# Designing a nanobody against a peptidase C39 domain protein

The target is a peptidase C39 domain-containing protein from the Microgenomates group.

Target sequence: MLSSQLISMKPIKQDNPLGCAVACAAFILRITYGESLNLFKNGRNKANSTGFLCKEIIAVLEQIGFKYEYKHVNGKTKKKIRRLNSIVFLRRSKRYPRGHYMVRSANNRWMDPWINFPNKEIEAGCRGRLPERPIYGILEIE

Starting nanobody, numbered sequentially like the target: DVQLVESGGGLVQPGGSLRLSCAASESIASFRRAAWYRQGPGEQRELVAVIFPRGFILYADSVKGRFTISRDNAKNMVYLLMSNLRPEDTAVYYCNRGGDDPWGQGTQVTVSS

A model of the two together, with the target as the first chain:
């Protein structure tokens, strides 16, 4: 318990407007954003245009050796998204027109790759509560 | 906590080779990753190489083609084979699981003519 609380990685900011998934993967893998970006097929273009689907994030994590699945957030999965290194997709809304990915970090926090959205001087940070309703969870499986 | 102990450093001429070793106190087969970092004089600690469970490997651009990370699960060892060493590779080298455990003392590599 205490060891996992001492294991905290610095937040990783996204370097591209639609690169929040890339930052979440970098955080889980404990690599740089740039190294993570190189793991995504057509990653540089998509991080500036379409962003990434849950299945694309899963493909990267599985290639590395970590098995993940994605599920709708509901009564069965609500507790599971709070596990360390779970990723959530926040619904599209006025606050997040394209949606947003965040990852569960140590100390019961969420790492946000663009905590000061929509400020173009992108900064990352950690939040105690999700800023929008999560609709998908990307969850590590055994 | 897992204890990781680095060894194998030393003084070597430019162009030379060294193999660094990292001994683990428990089975490395369960590690989610194993990595080598280095910290040169006046510099921040930087990732050099990382190996993941399925054998996927990433290298820093500065060492690609010259360094090889590997592991031997039977011996509970992680290795860093360094070839064609340059003065810029002079640093204390550390083995770690990505900052999950306390840093060890490291092993000094000095590349000097």
């Amino acid at each position: 318990m205490l060891s996992s609380q001492l294991i905290s990685m610095k937040p990783i900011k996204q370097d591209n407007p639609l690169g929040c998934a890339v930052a979440c993967a970098a955080f889980i893998l404990r690599i740089t954003y740039g190294e993570s970006l190189n793991l995504f097929k057509n990653g540089r273009n998509k991080a500036n245009s379409t962003g990434f689907l849950c299945k694309e994030i899963i493909a990267v994590l599985e290639q590395i050796g970590f098995k993940y699945e994605y599920k709708h957030v509901n009564g069965k999965t609500k507790k599971k998204i709070r596990r360390l290194n779970s990723i959530v997709f926040l619904r599209r809304s006025k606050r997040y027109p394209r949606g947003h990915y965040m990852v569960r970090s140590a100390n019961n926090r969420w790492m946000d790759p663009w905590i000061n959205f929509p400020n173009k001087e992108i900064e990352a940070g950690c939040r105690g509560r999700l800023p929008e309703r999560p609709i998908y969870g990307i969850l590590e499986i055994e | 906590d897992v204890q990781l102990v680095e060894s194998g450093g030393g003084l070597v001429q430019p162009g030379g080779s060294l193999r660094l070793s990292c001994a683990a106190s428990e089975s490395i087969a369960s590690f989610r990753r194993a990595a080598w970092y280095r910290q040169g004089p006046g510099e921040q600690r930087e990732l050099v190489a990382v190996i993941f469970p399925r054998g996927f490997i990433l290298y820093a651009d500065s060492v690609k083609g010259r360094f090889t990370i590997s592991r031997d699960n039977a011996k509970n060892m992680v290795y860093l084979l360094m070839s064609n060493l340059r003065p810029e590779d002079t640093a204390v080298y550390y083995c770690n699981r990505g900052g999950d455990d306390p840093w060890g003392q490291g092993t000094q590599v000095t590349v000097s003519s």

Every structure and binding outcome here is predicted, and none is measured.

## Trial 1

The binder's CDR2 loop takes Val50→Thr, Arg54→Ser and Leu58→Ile. Val50 has no steady contact, Arg54 rests on target Gly65, and Leu58 on target Ile31. Do these replacements tighten or loosen the predicted grip?

Result: They tighten it, and this design becomes the reference, the best so far. Ser54 hydrogen-bonds to the target's Ile64 backbone, Ile58 adds target Glu35, and Thr50 grazes target Ile31. The binder shifts, bringing its Leu47 onto that isoleucine and its Pro53 off target Phe66. The fit may be closer, but no single replacement can claim the credit.

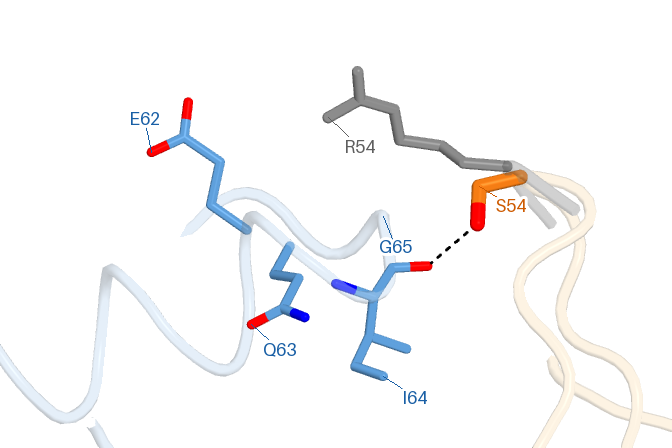
Arg54→Ser near target Gln63, Ile64 and Gly65, with the old side chain gray, the new one orange and target residues blue. In every panel, a dashed line is a polar contact in that particular model; only those that persist from model to model count as bonds in the text.

## Trial 2

Binder Arg32, in CDR1, lies against target Phe66 and forms a salt bridge with target Glu140. Might Arg32→Ala make a weaker predicted binder?

Result: Yes, a weaker one, so the reference stays. Ala32 touches target Gln5 instead, and binder Gly98 and Asp100 lose their bonds to target Arg30. Arginine's reach and charge probably steady the wider interface.

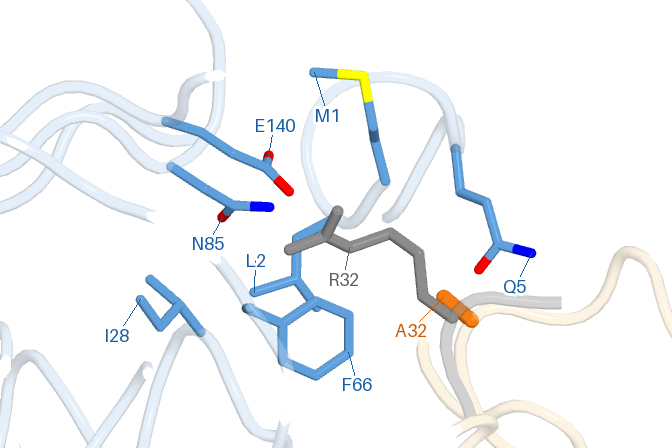
Arg32→Ala near target Gln5, Phe66 and Glu140.

## Trial 3

Next come Thr50→Phe, Phe52→Ile and, in CDR3, Pro102→Leu. Thr50 and Pro102 graze target Ile31 and Ile7 respectively, while Phe52 nestles against target Leu29, Ile64 and Phe66. In which direction is predicted binding pushed?

Result: Sharply downward, with no reliable placement of the binder. Losing the ring from that hydrophobic patch is a plausible cause, though the replacements are not separated.

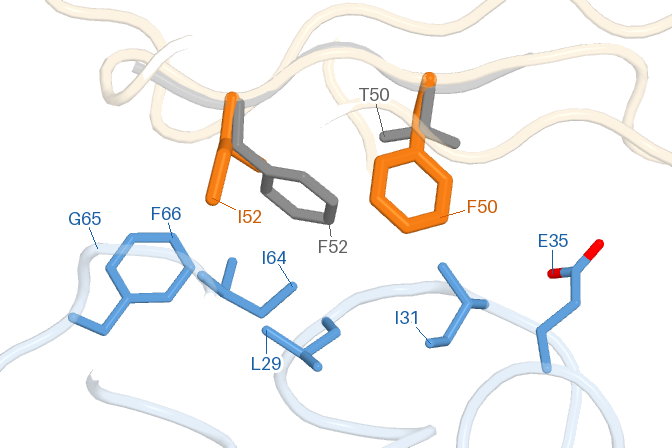
Phe52→Ile and Thr50→Phe, laid onto the reference pose, near target Leu29, Ile31, Ile64 and Phe66.

## Trial 4

Arg32→Ser, Ile58→Asn and Pro102→Phe alter the binder's contacts with target Phe66 and Glu140, with Ile31 and Glu35, and with Ile7, respectively. Is predicted binding better, or not?

Result: Not better; far worse, and no dependable complex emerges. Giving up both a salt bridge and hydrophobic packing may be too costly.

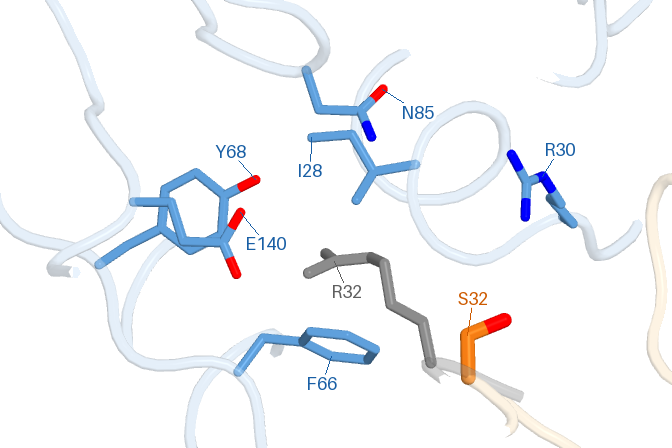
Arg32→Ser near target Phe66 and Glu140.

## Trial 5

Phe52→Tyr adds a hydroxyl to the binder ring that sits against target Leu29, Ile64 and Phe66. Does the modelled grip tighten or loosen?

Result: It tightens, and this is the new reference. Tyr52 keeps the packing and hydrogen-bonds to the target's Leu29 backbone. That added bond likely explains the gain.

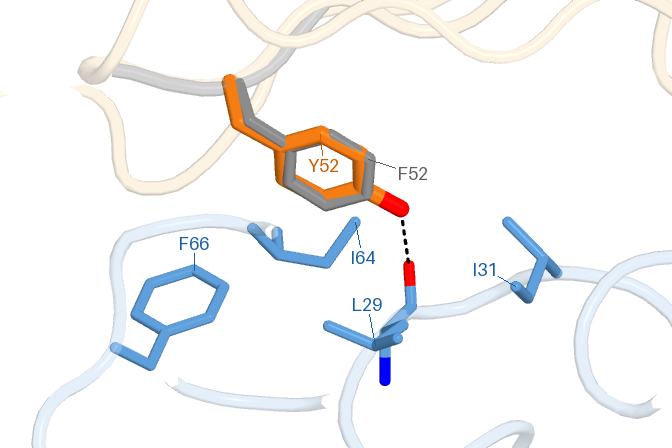
Phe52→Tyr near target Leu29, Ile64 and Phe66.

## Trial 6

This trial combines Ser54→Arg, Phe56→Tyr and Pro102→Phe. Ser54 bonds to the target's Ile64 backbone, Phe56 covers target Leu39, Gln63 and Ile64, and Pro102 now has no steady partner. Is the binder predicted to be weaker?

Result: Yes, much weaker. Tyr56 adds a hydrogen bond to target Gln63, but Arg54 merely leans on target Gly65, and binder Asp100 loses its salt bridge to target Arg30. The losses seem to outweigh the addition.

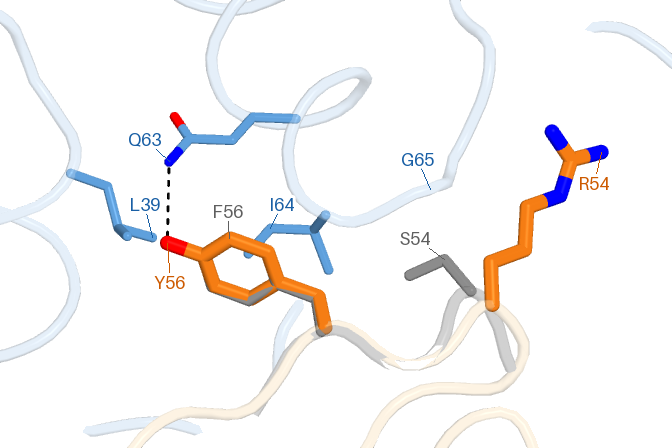
Phe56→Tyr and Ser54→Arg near target Leu39, Gln63, Ile64 and Gly65.

## Trial 7

Consider Arg33→Gln, Tyr52→Ile and Gly98→Phe. Arg33 bonds to the target's Ile28 backbone and lies against the like-charged target Arg30. Tyr52 fills the hydrophobic patch, and Gly98's backbone bonds to that same Arg30. Which way does predicted binding move?

Result: Steeply downward, leaving no trustworthy pose. Removing the ring or crowding the glycine's position could each be responsible.

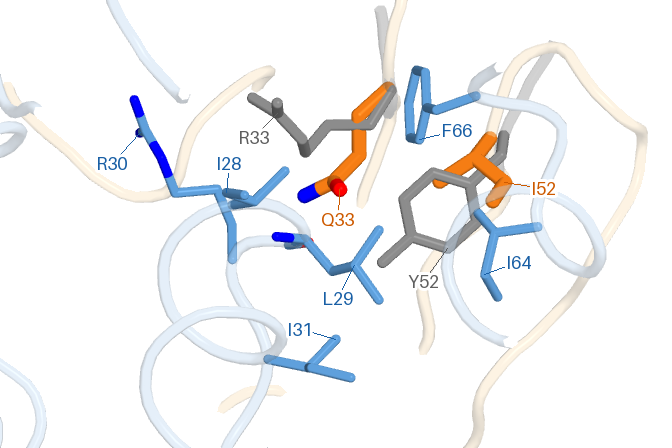
Tyr52→Ile and Arg33→Gln, laid onto the reference pose, near target Ile28, Leu29, Arg30 and Phe66.

## Trial 8

The binder takes Arg33→Asp, Gly98→Glu and Asp101→Ile. Arg33 and Gly98 both contact target Arg30, while Asp101 has no steady partner. Is computed binding better, or not?

Result: No, it is worse. Asp33 forms a salt bridge with target Arg30, Glu98 keeps the backbone bond, and Ile101 brushes target Ile7. These contacts do not explain the decline.

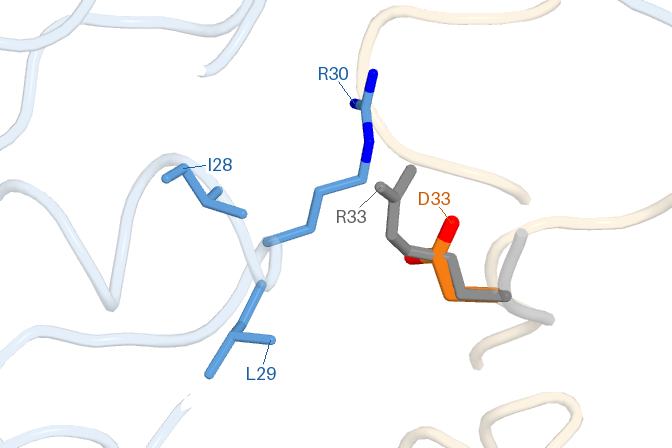
Arg33→Asp near target Ile28, Leu29 and Arg30.

## Trial 9

Here the replacements are Ser54→Leu, Tyr59→Arg and Asp100→Lys. Ser54 bonds to target Ile64, Tyr59 grazes target Glu35, and Asp100 pairs with target Arg30. Would the predicted grip tighten or loosen?

Result: It loosens greatly, and the binder finds no convincing position. Leucine lacks serine's hydroxyl, and lysine probably turns attraction to target Arg30 into repulsion.

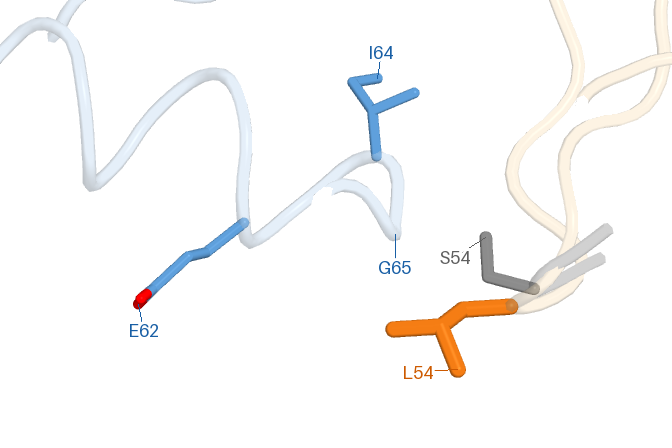
Ser54→Leu near target Glu62, Ile64 and Gly65.

## Trial 10

Now come Arg32→Thr, Phe56→Tyr and Gly99→Ser. Arg32 holds target Phe66 and Glu140, Phe56 covers target Leu39, Gln63 and Ile64, and Gly99 skims target Ser8 and Arg30. Might this weaken predicted binding?

Result: Yes, greatly. Tyr56 bonds to target Gln63 and Ser99 to the target's Ser8 backbone, but Thr32 only brushes target Phe66. As in trial 2, binder Gly98 and Asp100 release target Arg30, suggesting that losing Arg32 contributes.

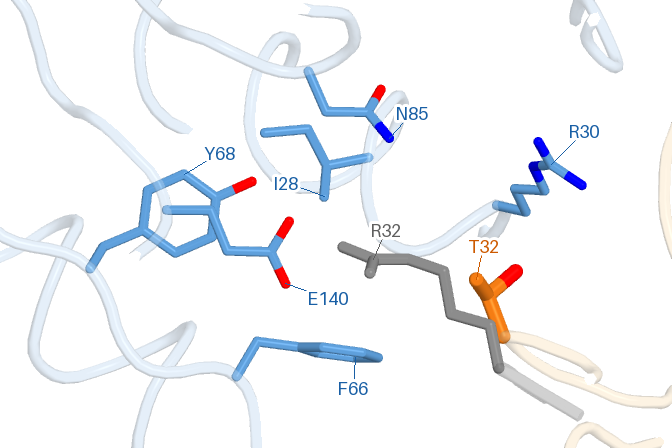
Arg32→Thr near target Arg30, Phe66 and Glu140.

## Trial 11

Tyr52→Asn puts a small amide in place of the binder ring touching target Leu29, Ile64 and Phe66. In which direction does it push modelled binding?

Result: Far downward, with no reliable complex. Asparagine can form hydrogen bonds but is probably too small and polar for this patch.

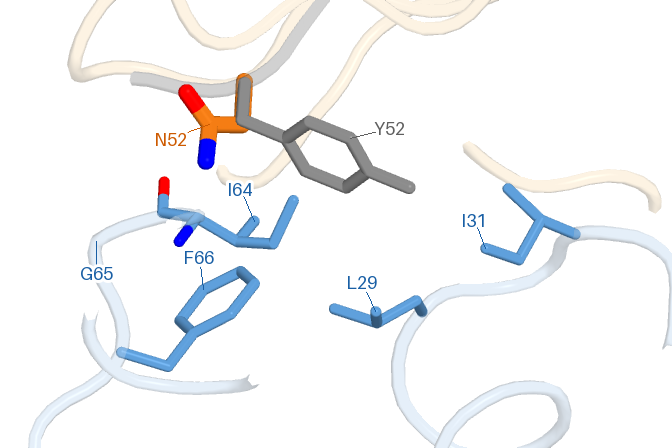
Tyr52→Asn, laid onto the reference pose, near target Leu29, Ile64 and Phe66.

## Trial 12

Binder Gly99 only skims target Ser8 and Arg30. Is predicted binding better after Gly99→Arg, or not?

Result: Not better; much worse. Arg99 still grazes target Ser8, so the contacts explain little. The loop may need glycine's flexibility, or tolerate positive charge poorly near target Arg30.

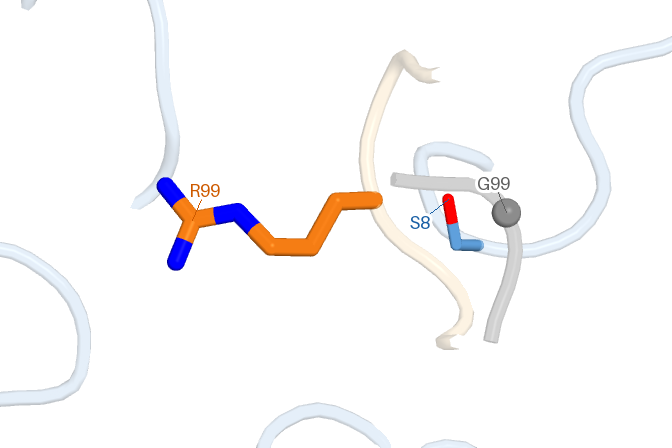
Gly99→Arg near target Ser8, with the old binder laid onto the new pose.

## Trial 13

This trial brings Arg33→Met, Ser54→Lys and Phe56→Gln. Arg33 contacts target Ile28 and Arg30, Ser54 bonds to target Ile64, and Phe56 covers target Leu39, Gln63 and Ile64. Does the computed grip tighten or loosen?

Result: Neither, likely, so the reference stays. Met33 rests on target Arg30, Lys54 on target Gly65, and Gln56 and Ile58 on target Ile64. Relief from charge repulsion may offset the hydrogen bonds lost at binder positions 33, 54 and 98.

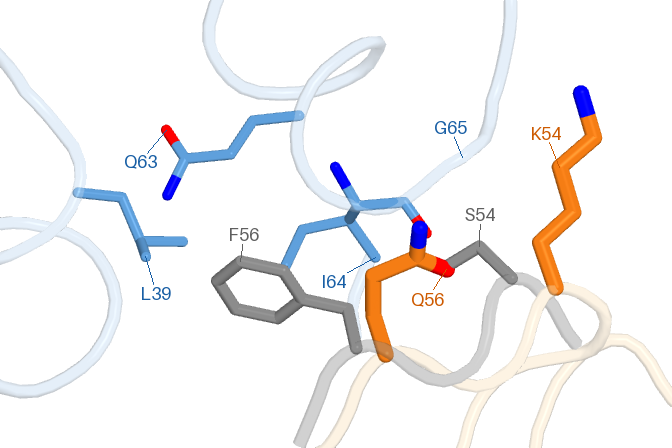
Phe56→Gln and Ser54→Lys near target Leu39, Gln63, Ile64 and Gly65.

## Trial 14

Tyr52→Gln offers a longer amide where the binder's ring meets target Leu29, Ile64 and Phe66. Does it make a weaker predicted binder?

Result: Yes, far weaker, with no credible pose. Extra length apparently cannot substitute for an aromatic surface.

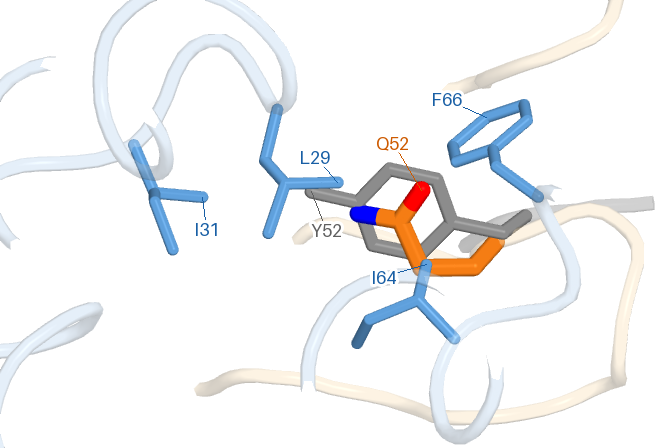
Tyr52→Gln, laid onto the reference pose, near target Leu29, Ile64 and Phe66.

## Trial 15

The binder takes Ala29→Ser, Arg33→Met and Phe56→Ser. Ala29 has no steady contact, Arg33 meets target Ile28 and Arg30, and Phe56 covers target Leu39, Gln63 and Ile64. Which way is predicted binding pushed?

Result: Upward, giving a new reference. Ser29 has no steady partner either, but Met33 lies against target Leu29 and Arg30 without a like charge. Ser56 bonds to the backbones of target Gln63 and Ile64, and binder Ile58 now reaches that isoleucine. Reduced repulsion and the new bonds may both help.

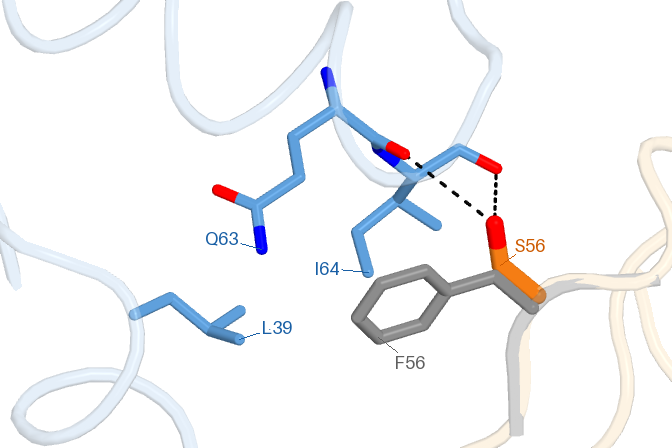
Phe56→Ser near target Leu39, Gln63 and Ile64.

## Trial 16

Consider Arg32→Gly, Ser56→Thr and Tyr59→Ala. Arg32 holds target Phe66 and Glu140, Ser56 bonds to target Gln63 and Ile64, and Tyr59 grazes target Glu35. Is modelled binding better, or not?

Result: No, it is worse. Ala59 still grazes its partner, but Gly32 cannot form the salt bridge and Thr56 drops the bond to target Gln63. Either loss could matter.

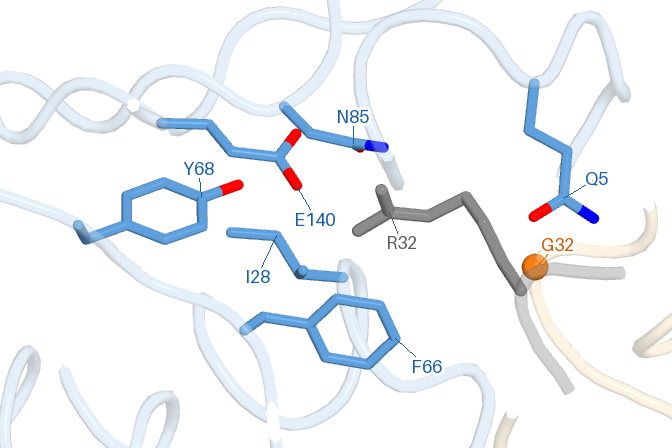
Arg32→Gly near target Gln5, Phe66 and Glu140.

## Trial 17

Tyr52→Phe, Ser56→Phe and Ile58→Leu restore starting residues. Tyr52 bonds to target Leu29, Ser56 to target Gln63 and Ile64, and Ile58 touches target Ile31, Glu35, Leu39 and Ile64. Does the predicted grip tighten or loosen?

Result: It loosens. Both rings pack against the target but cannot bond to its backbone, and Leu58 retains only target Ile31. Packing alone appears to serve less well here.

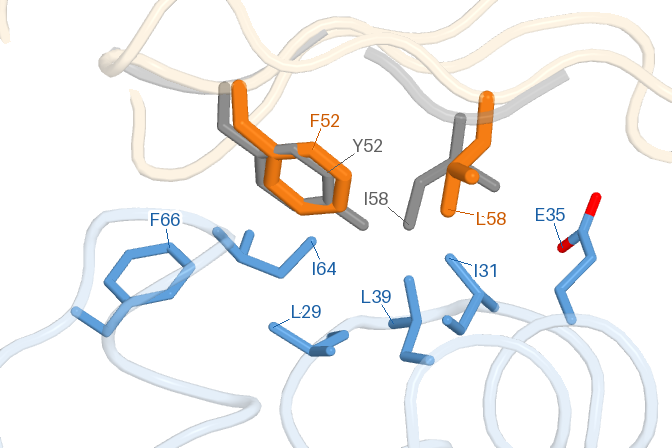
Tyr52→Phe and Ile58→Leu near target Leu29, Ile31, Glu35 and Ile64.

## Trial 18

Arg32→Lys, Ser54→Val and Asp100→Glu leave the charges unchanged. Arg32 holds target Phe66 and Glu140, Ser54 bonds to target Ile64, and Asp100 contacts target Ile7 and Arg30. Might the predicted binder be weaker?

Result: Yes, far weaker. Both salt bridges survive, but Lys32 leaves target Phe66, Glu100 leaves target Ile7, and Val54 trades its hydrogen bond for contact with target Gly65. Matching charge seems insufficient without the accompanying fit.

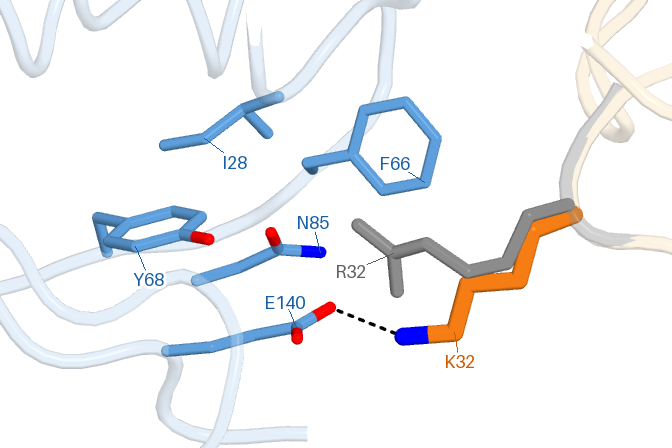
Arg32→Lys near target Phe66 and Glu140.

## The final design

The best design comes from trial 15 and carries Ala29→Ser, Arg33→Met, Val50→Thr, Phe52→Tyr, Arg54→Ser, Phe56→Ser and Leu58→Ile. Its interface is confidently modelled, and it is predicted to bind far better than the start.

Final sequence: DVQLVESGGGLVQPGGSLRLSCAASESISSFRMAAWYRQGPGEQRELVATIYPSGSIIYADSVKGRFTISRDNAKNMVYLLMSNLRPEDTAVYYCNRGGDDPWGQGTQVTVSS

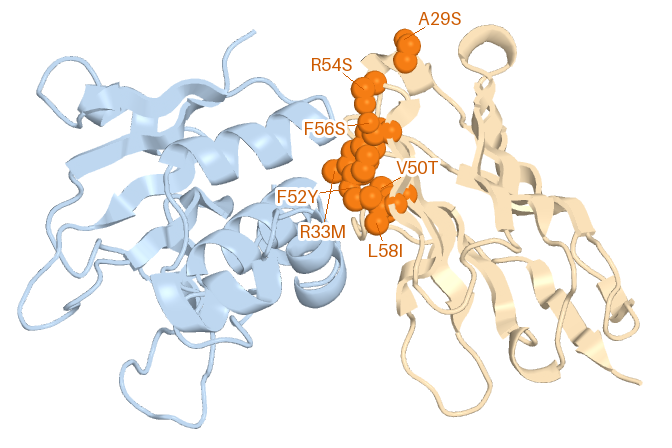
The final complex, with the target pale blue, the binder pale orange and side chains that differ from the start as orange spheres.

## What this target wants

The predictions favor an aromatic ring at binder position 52, preferably tyrosine, which covers target Leu29, Ile64 and Phe66 while bonding to the backbone. They also favor binder Arg32 against target Phe66 and Glu140, and a flexible Gly99. Single replacements support these preferences.

From combined replacements, the predictions more tentatively favor serines at binder positions 54 and 56 for the target backbone around Ile64, isoleucine at 58 beside target Ile31, and uncharged methionine at 33. Binder Gly98 and Asp100 hold target Arg30.

They argue against non-aromatic residues at binder position 52, shortening Arg32, and placing positive charge at 99 or 100. A new hydrogen bond or salt bridge does not ensure better predicted binding, especially when established contacts are lost.